The starting design is a nanobody modelled against a bacterial DUF4143 domain-containing protein. Its three binding loops, the CDRs, lie across the target's strands and a short helix, while its framework meets the target's tail.

Target sequence: MVNFILENAEGKVVGIEVKASSTVTGRDFKGLHALSEAIGKRFHRGIVLYTGTENIPFGKYLHALPVSYLWTYGTKKQNRK

Starting nanobody: EVQLVESGGGLVQPGGSLRLSCVGSGRVDWIISYGWYRQAPGQEPEFLARIVLNGNTKYADSVKGRFTISRDLAKSTVYLQMDYLKPEDTAVYYCNAVEILPLRAAWGQGTQVTVSS

In silico complex, binder last:
């Protein structure tokens, strides 16, 4: 089941699922595939946020990304030399 | 691209309150989190607060209980309510946003907050 939907002004959609696991397989994208079938060309990308550490592509439009990116990606204003 | 513009800074007496706003423009629809930071002259930048996609928040210990982050997604705006302000809160305040596609961070130019008698 897709947990969050992002939609832009043009009606394009990014679906986001959250998985409490450090591993991800193609089956984890089942809900995002269903969203893509339901909305057709409005579907832009599907994301699974998981507890692993790597960005993993699952084809052209589907990605697994670390859930920690919500909190830590690009958030450090540099204060080290 | 996402541009962020902070506003609401100014001069306030100790014990006073301010509400900062950060308005996003450009491709704001893919933003997954917002944060607030500050930097005083001669000091390192300091994390203050962050709000993420599901509405969960985190705060630095130095501001917990006094500062509140919130957002209005329809306006692409994030807020920092600052209460019980102290001279030590004097700094330039910056907002930050993380986009998911492409994965990228944006920073505003900052707004000055001065807490003085």

With each chain numbered sequentially, the binder's Trp30 in CDR1 rests among target residues including Leu6, Val14 and His44. CDR2 covers the target's Phe4, Leu70 and Trp71, and CDR3 stretches from its Arg45 to its Tyr73 and Gly74. All structures and effects here are computed predictions, untested in the lab. Each candidate is built on and compared with the reference, the best design so far.

What does Ser33→Pro + Asn54→Phe do? The predicted effect is strongly negative. In the reference, Ser33 hydrogen-bonds to the backbone of target Leu70 and Asn54 touches target Phe4, but the candidate cannot be placed reliably. Proline cannot donate that hydrogen bond, which may contribute.

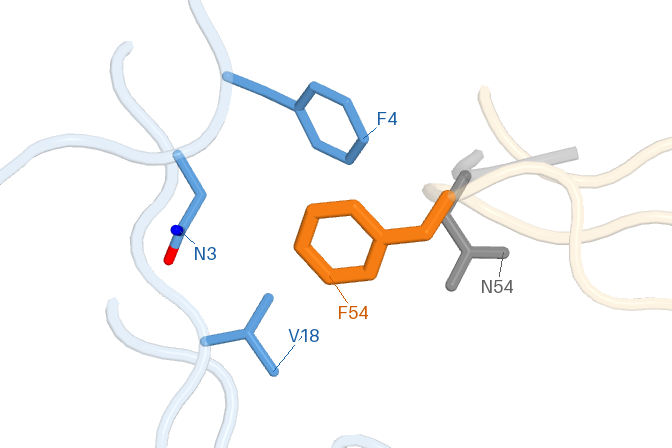
Asn54→Phe, with the old side chain in gray, the new one in orange and target Asn3, Phe4 and Val18 in blue. Only one of the repeated predictions is pictured each time, with dashes for its possible hydrogen bonds; some don't hold up in repeat predictions, and the text doesn't count them.

How does Trp30→Tyr + Leu101→Phe fare? It is predicted to boost binding greatly and becomes the reference. Tyr30 keeps most of tryptophan's neighbours and adds a hydrogen bond to the backbone of target Lys12. In CDR3, Phe101 stays on target Arg45 and trades Val14 for His44 and His63. Either change could outweigh the hydrogen bond lost between binder Tyr37 and target Thr75.

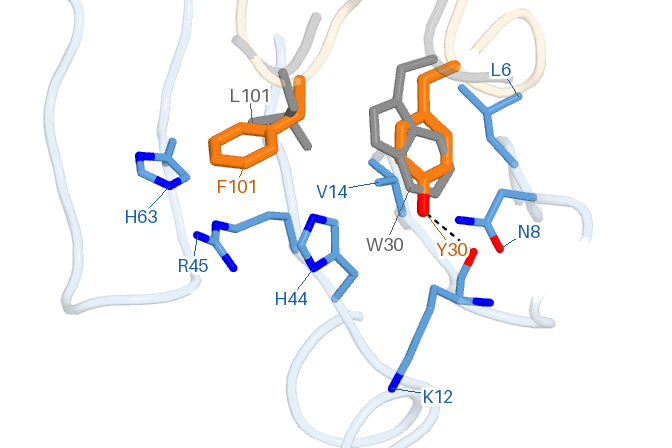
Trp30→Tyr + Leu101→Phe among target Lys12, Val14, His44, Arg45 and His63.

What about Tyr30→Phe + Asn56→Phe + Val98→Ile? This candidate is less likely to bind, by the model. Ile98 reaches more of the target's tail, but Phe56 only grazes target Trp71, where asparagine sat closely. Phe30 has no hydroxyl to bond with target Lys12, a plausible part of the cost.

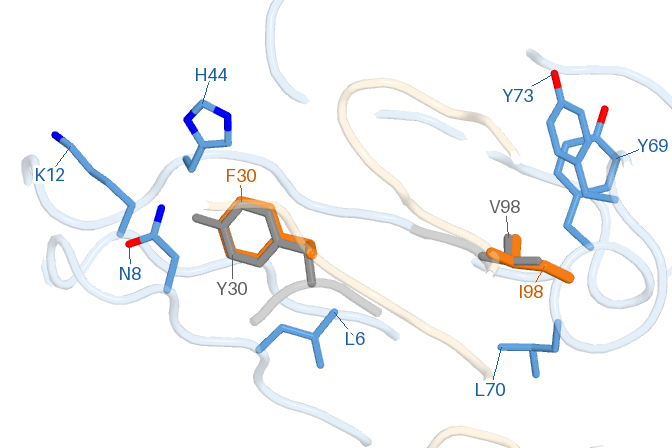
Tyr30→Phe + Val98→Ile with target Leu6, Lys12, His44 and Tyr73.

Does Ile32→Val + Lys58→Arg make a difference? The pair is predicted to be advantageous and is carried forward. Position 32 still touches target Leu70, and position 58 target Trp71, while binder Ser33 now also nestles against Leu70. The smaller valine may let CDR1 settle closer, though arginine's flat, charged tip could also suit the tryptophan ring.

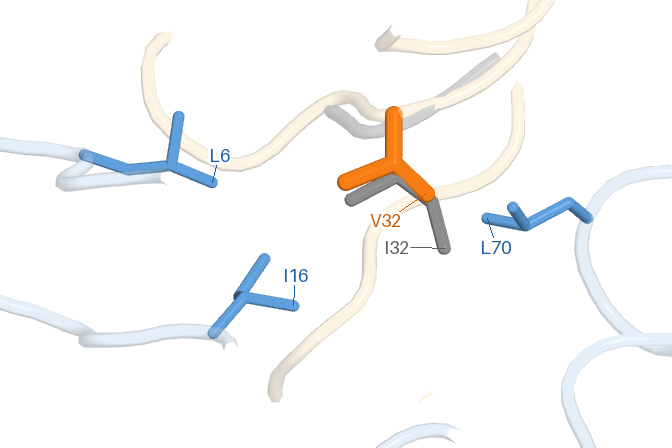
Ile32→Val beside target Leu6, Ile16 and Leu70.

What follows from Arg104→Glu + Ala105→Ser in CDR3? Binding is predicted to diminish sharply. Ser105 gains a hydrogen bond to the backbone of target Gly74, and position 104 hardly meets the target either way. Elsewhere, binder Ser33 and Ile100 lose their close fit with target Leu70 and Ile16, respectively. Those losses or the charge reversal may matter, but the local contacts do not explain the drop.

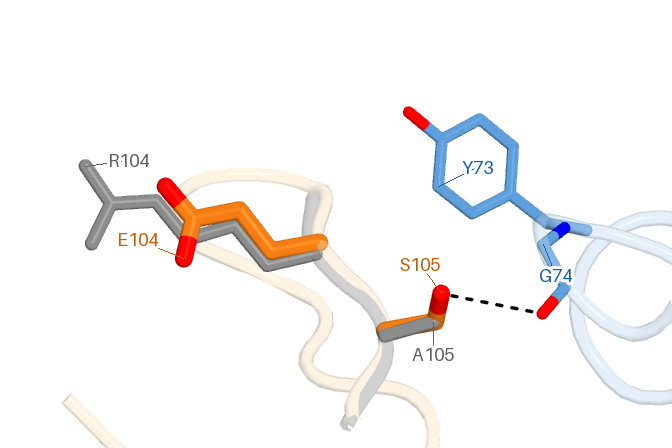
Arg104→Glu + Ala105→Ser near target Tyr73 and Gly74.

And Val32→Met + Ile100→Ser? This is predicted to be very damaging, and no dependable binding arrangement emerges. Ile100 normally lies against target Ile16, Ile47 and Leu65, a greasy patch that small, polar serine would cover poorly. The longer methionine might also crowd target Leu70.

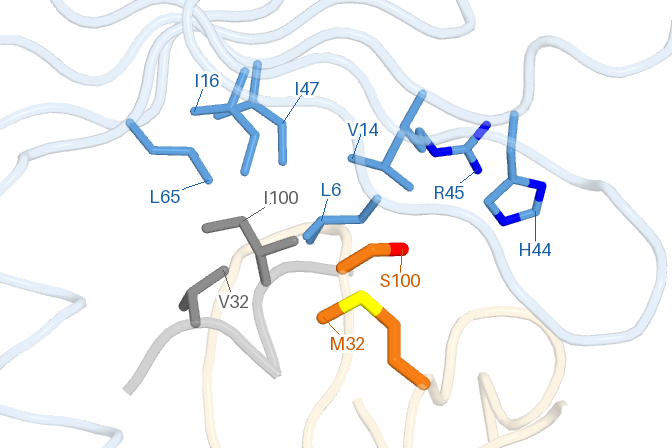
Val32→Met + Ile100→Ser with target Leu6, Ile16, Ile47 and Leu65.

Where does Tyr30→Ser + Arg50→Phe lead? By the model, to a nanobody far less likely to bind, whose position on the target is uncertain. Serine keeps a hydroxyl but is probably too short to reach target Lys12 or fill the ring's space. Arg50, which leans on target Trp71, is lost at the same time.

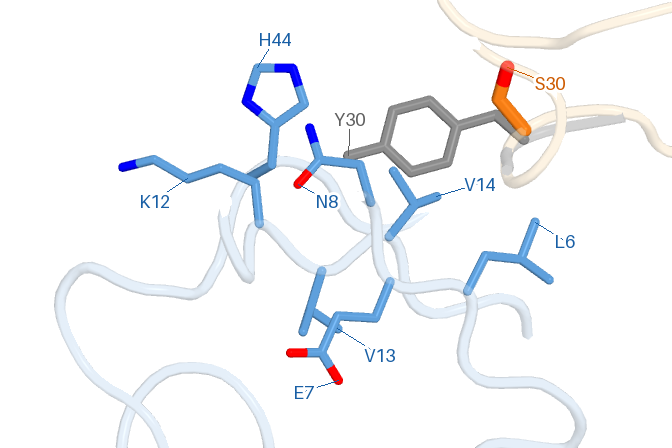
Tyr30→Ser laid onto the reference pose, near target Leu6, Asn8, Lys12 and Val14.

How does Tyr30→Lys + Phe101→Trp + Leu103→Phe compare? Its predicted effect is heavily negative, with no trustworthy complex to inspect. Lysine removes the ring beside target Val14. The bulkier CDR3 residues may not fit where Phe101 meets target Arg45 and His63, or where Leu103 meets target Tyr69 and Tyr73.

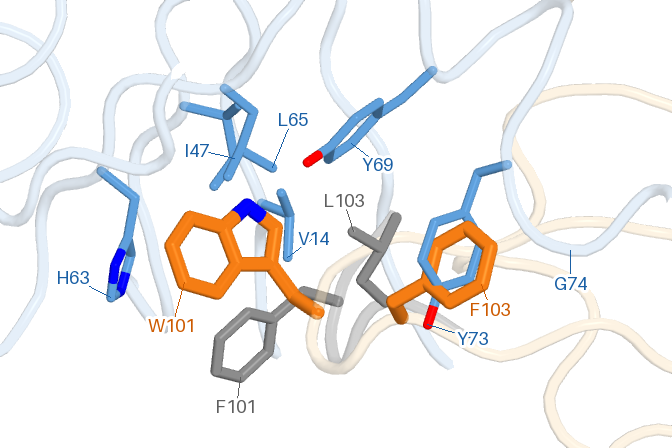
Phe101→Trp + Leu103→Phe overlaid on the reference pose, with target His63, Leu65, Tyr69 and Tyr73.

What happens with Asn54→Asp + Phe101→Ser? The pair is predicted to weaken binding greatly, and the model settles on no clear fit. Aspartate would put a charge beside the target's nonpolar Phe4, while serine would leave its Arg45 and His63 less covered. Either could be responsible.

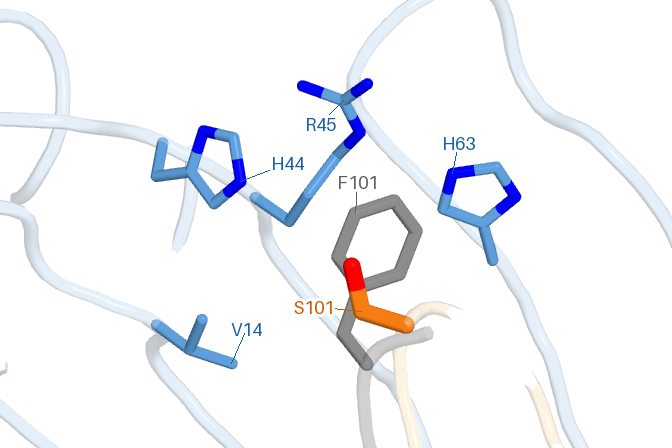
Phe101→Ser laid onto the reference pose, beside target Val14, His44, Arg45 and His63.

What of Tyr30→Phe + Arg58→Lys + Phe101→Leu? The model finds binding much less likely. Lys58 still touches target Trp71, but Phe30 loses the bond to target Lys12, and Leu101 exchanges target His63 for Val14. This supports a role for the tyrosine hydroxyl or the ring at 101, without separating them.

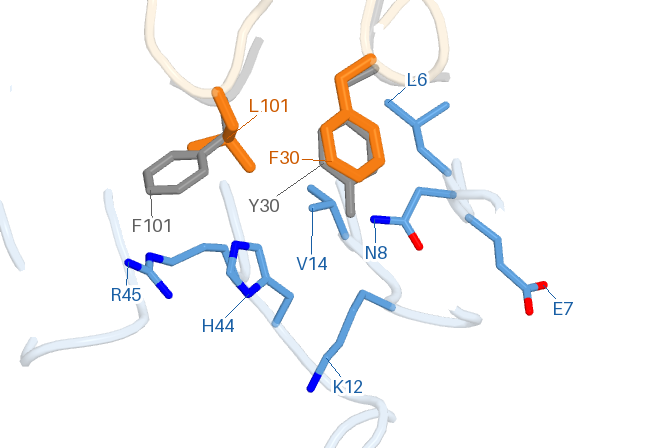
Tyr30→Phe + Phe101→Leu with target Asn8, Lys12, Val14 and Arg45.

How does Val52→Pro + Phe101→Arg turn out? It is predicted to be severely damaging, leaving the interface unresolved. Proline could distort CDR2 where valine touches target Leu70 and Trp71, and arginine would bring a like charge close to target Arg45.

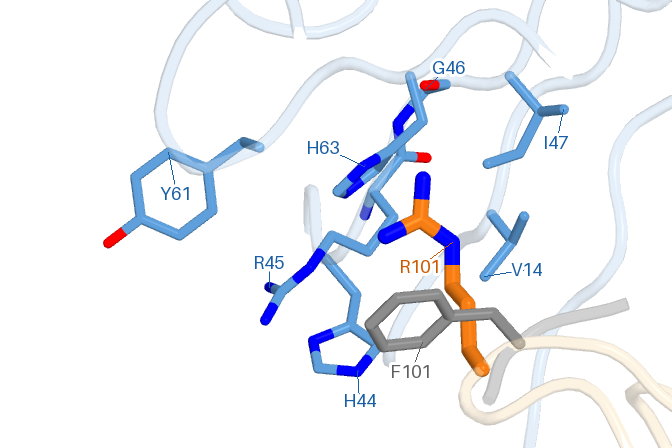
Phe101→Arg superimposed on the reference pose, near target His44, Arg45 and His63.

Does Arg50→Lys + Arg104→Tyr change things? Yes, the predicted effect is large and negative, and the placement becomes unreliable. Lysine keeps the charge but lacks arginine's flat face for target Trp71. Arg104 only brushes target Tyr73, so contacts say little about its share.

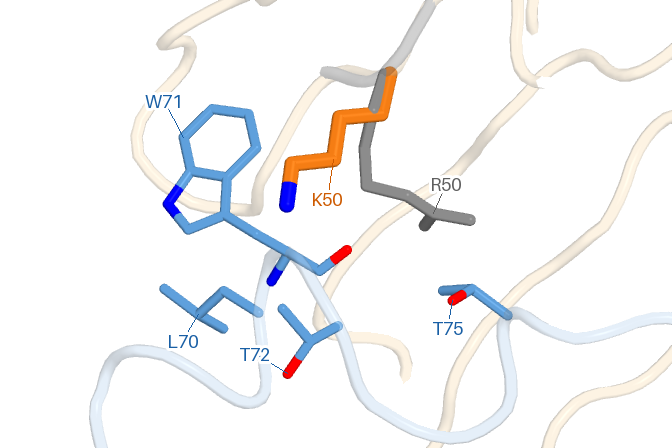
Arg50→Lys laid onto the reference pose, with target Leu70, Trp71, Thr72 and Thr75.

What comes of Ser33→Trp + Val98→Asn? This candidate is far less likely to bind, by the model, and has no convincing orientation. Tryptophan is probably too large for serine's spot against target Leu70, and asparagine puts a polar group where valine rests on target Tyr73.

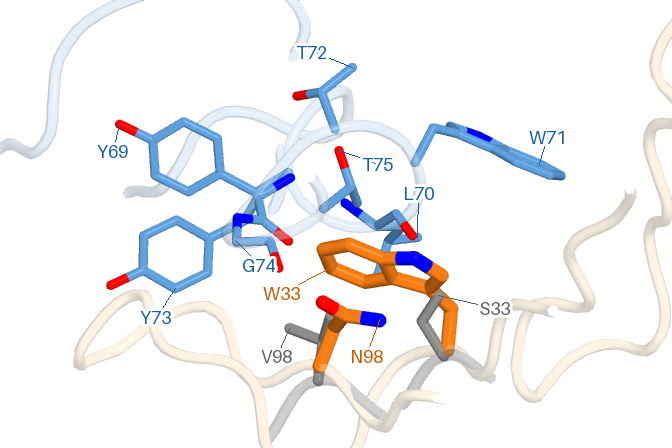
Ser33→Trp + Val98→Asn overlaid on the reference pose, along target Tyr69 to Thr75.

How about Asp29→Ala + Val52→Ile + Leu53→Ile? These substitutions are predicted to boost binding, and all three join the reference. Ile52 keeps target Leu70 and Trp71, while Ile53 extends from target Phe4 to Leu6 and Leu70. Ala29 lets go of target Glu7, and binder Tyr30 gains a hydrogen bond to target Asn8. Fuller hydrophobic coverage may help, as may removing an acid next to Glu7.

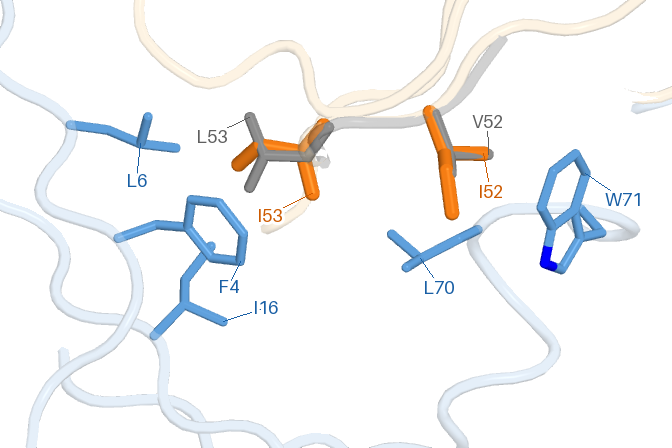
Val52→Ile + Leu53→Ile with target Phe4, Leu6, Leu70 and Trp71.

What is the effect of Ile53→Arg + Arg104→Asn? It is predicted to diminish binding steeply. Arg53 retains target Leu6 but loses Phe4 and Leu70, suggesting that a charge suits this patch poorly. Binder Tyr30 also loses its bond to target Asn8, while position 104 stays at the fringe.

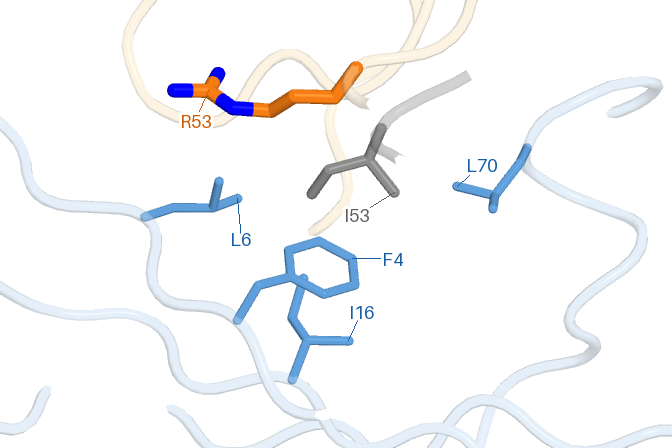
Ile53→Arg beside target Phe4, Leu6, Ile16 and Leu70.

How does Ala29→Trp + Ile52→Leu + Asn56→Tyr do? The combination is predicted to be highly damaging, and its binding geometry is uncertain. Large rings beside target Asn8 and Trp71 may crowd the interface, or leucine's different branching may fit the target helix less well.

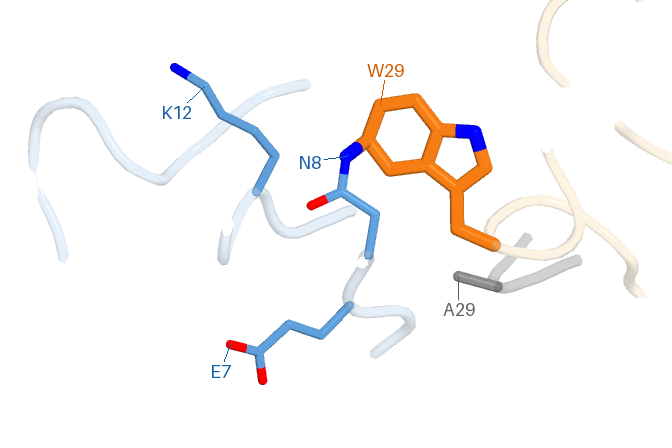
Ala29→Trp near target Glu7, Asn8 and Lys12.

The best design overall carries Asp29→Ala + Trp30→Tyr + Ile32→Val + Val52→Ile + Leu53→Ile + Lys58→Arg + Leu101→Phe. By the model, it is far more likely to bind than the starting nanobody, and its interface is predicted with confidence.

Final sequence: EVQLVESGGGLVQPGGSLRLSCVGSGRVAYIVSYGWYRQAPGQEPEFLARIIINGNTRYADSVKGRFTISRDLAKSTVYLQMDYLKPEDTAVYYCNAVEIFPLRAAWGQGTQVTVSS

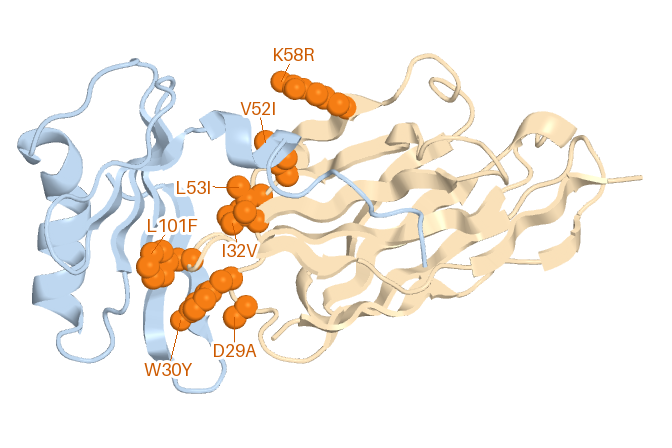
The whole final complex, with the target in pale blue, the binder in pale orange and side chains that differ from the start as orange spheres.

Against this target, the predictions favor a binder with Tyr30, whose ring covers target Leu6 and Val14 and which hydrogen-bonds to Asn8 and Lys12, and with Phe101 against target Arg45 and His63. They favor aliphatic side chains at binder positions 32, 52, 53 and 100, over the target's hydrophobic Phe4, Leu6, Ile16, Ile47, Leu65 and Leu70. A small hydrogen-bond donor at 33 and arginines at 50 and 58 suit the target helix, while CDR3 and the framework hold the tail.

Since the substitutions all come in groups, the individual warnings are inferences. The predictions argue against prolines at 33 or 52, charged or small polar residues at 53, 100 or 101, and large rings at 29, 33 or 56. Arg104 also seems worth keeping: despite its marginal contact, every candidate that replaces it is predicted to fare much worse.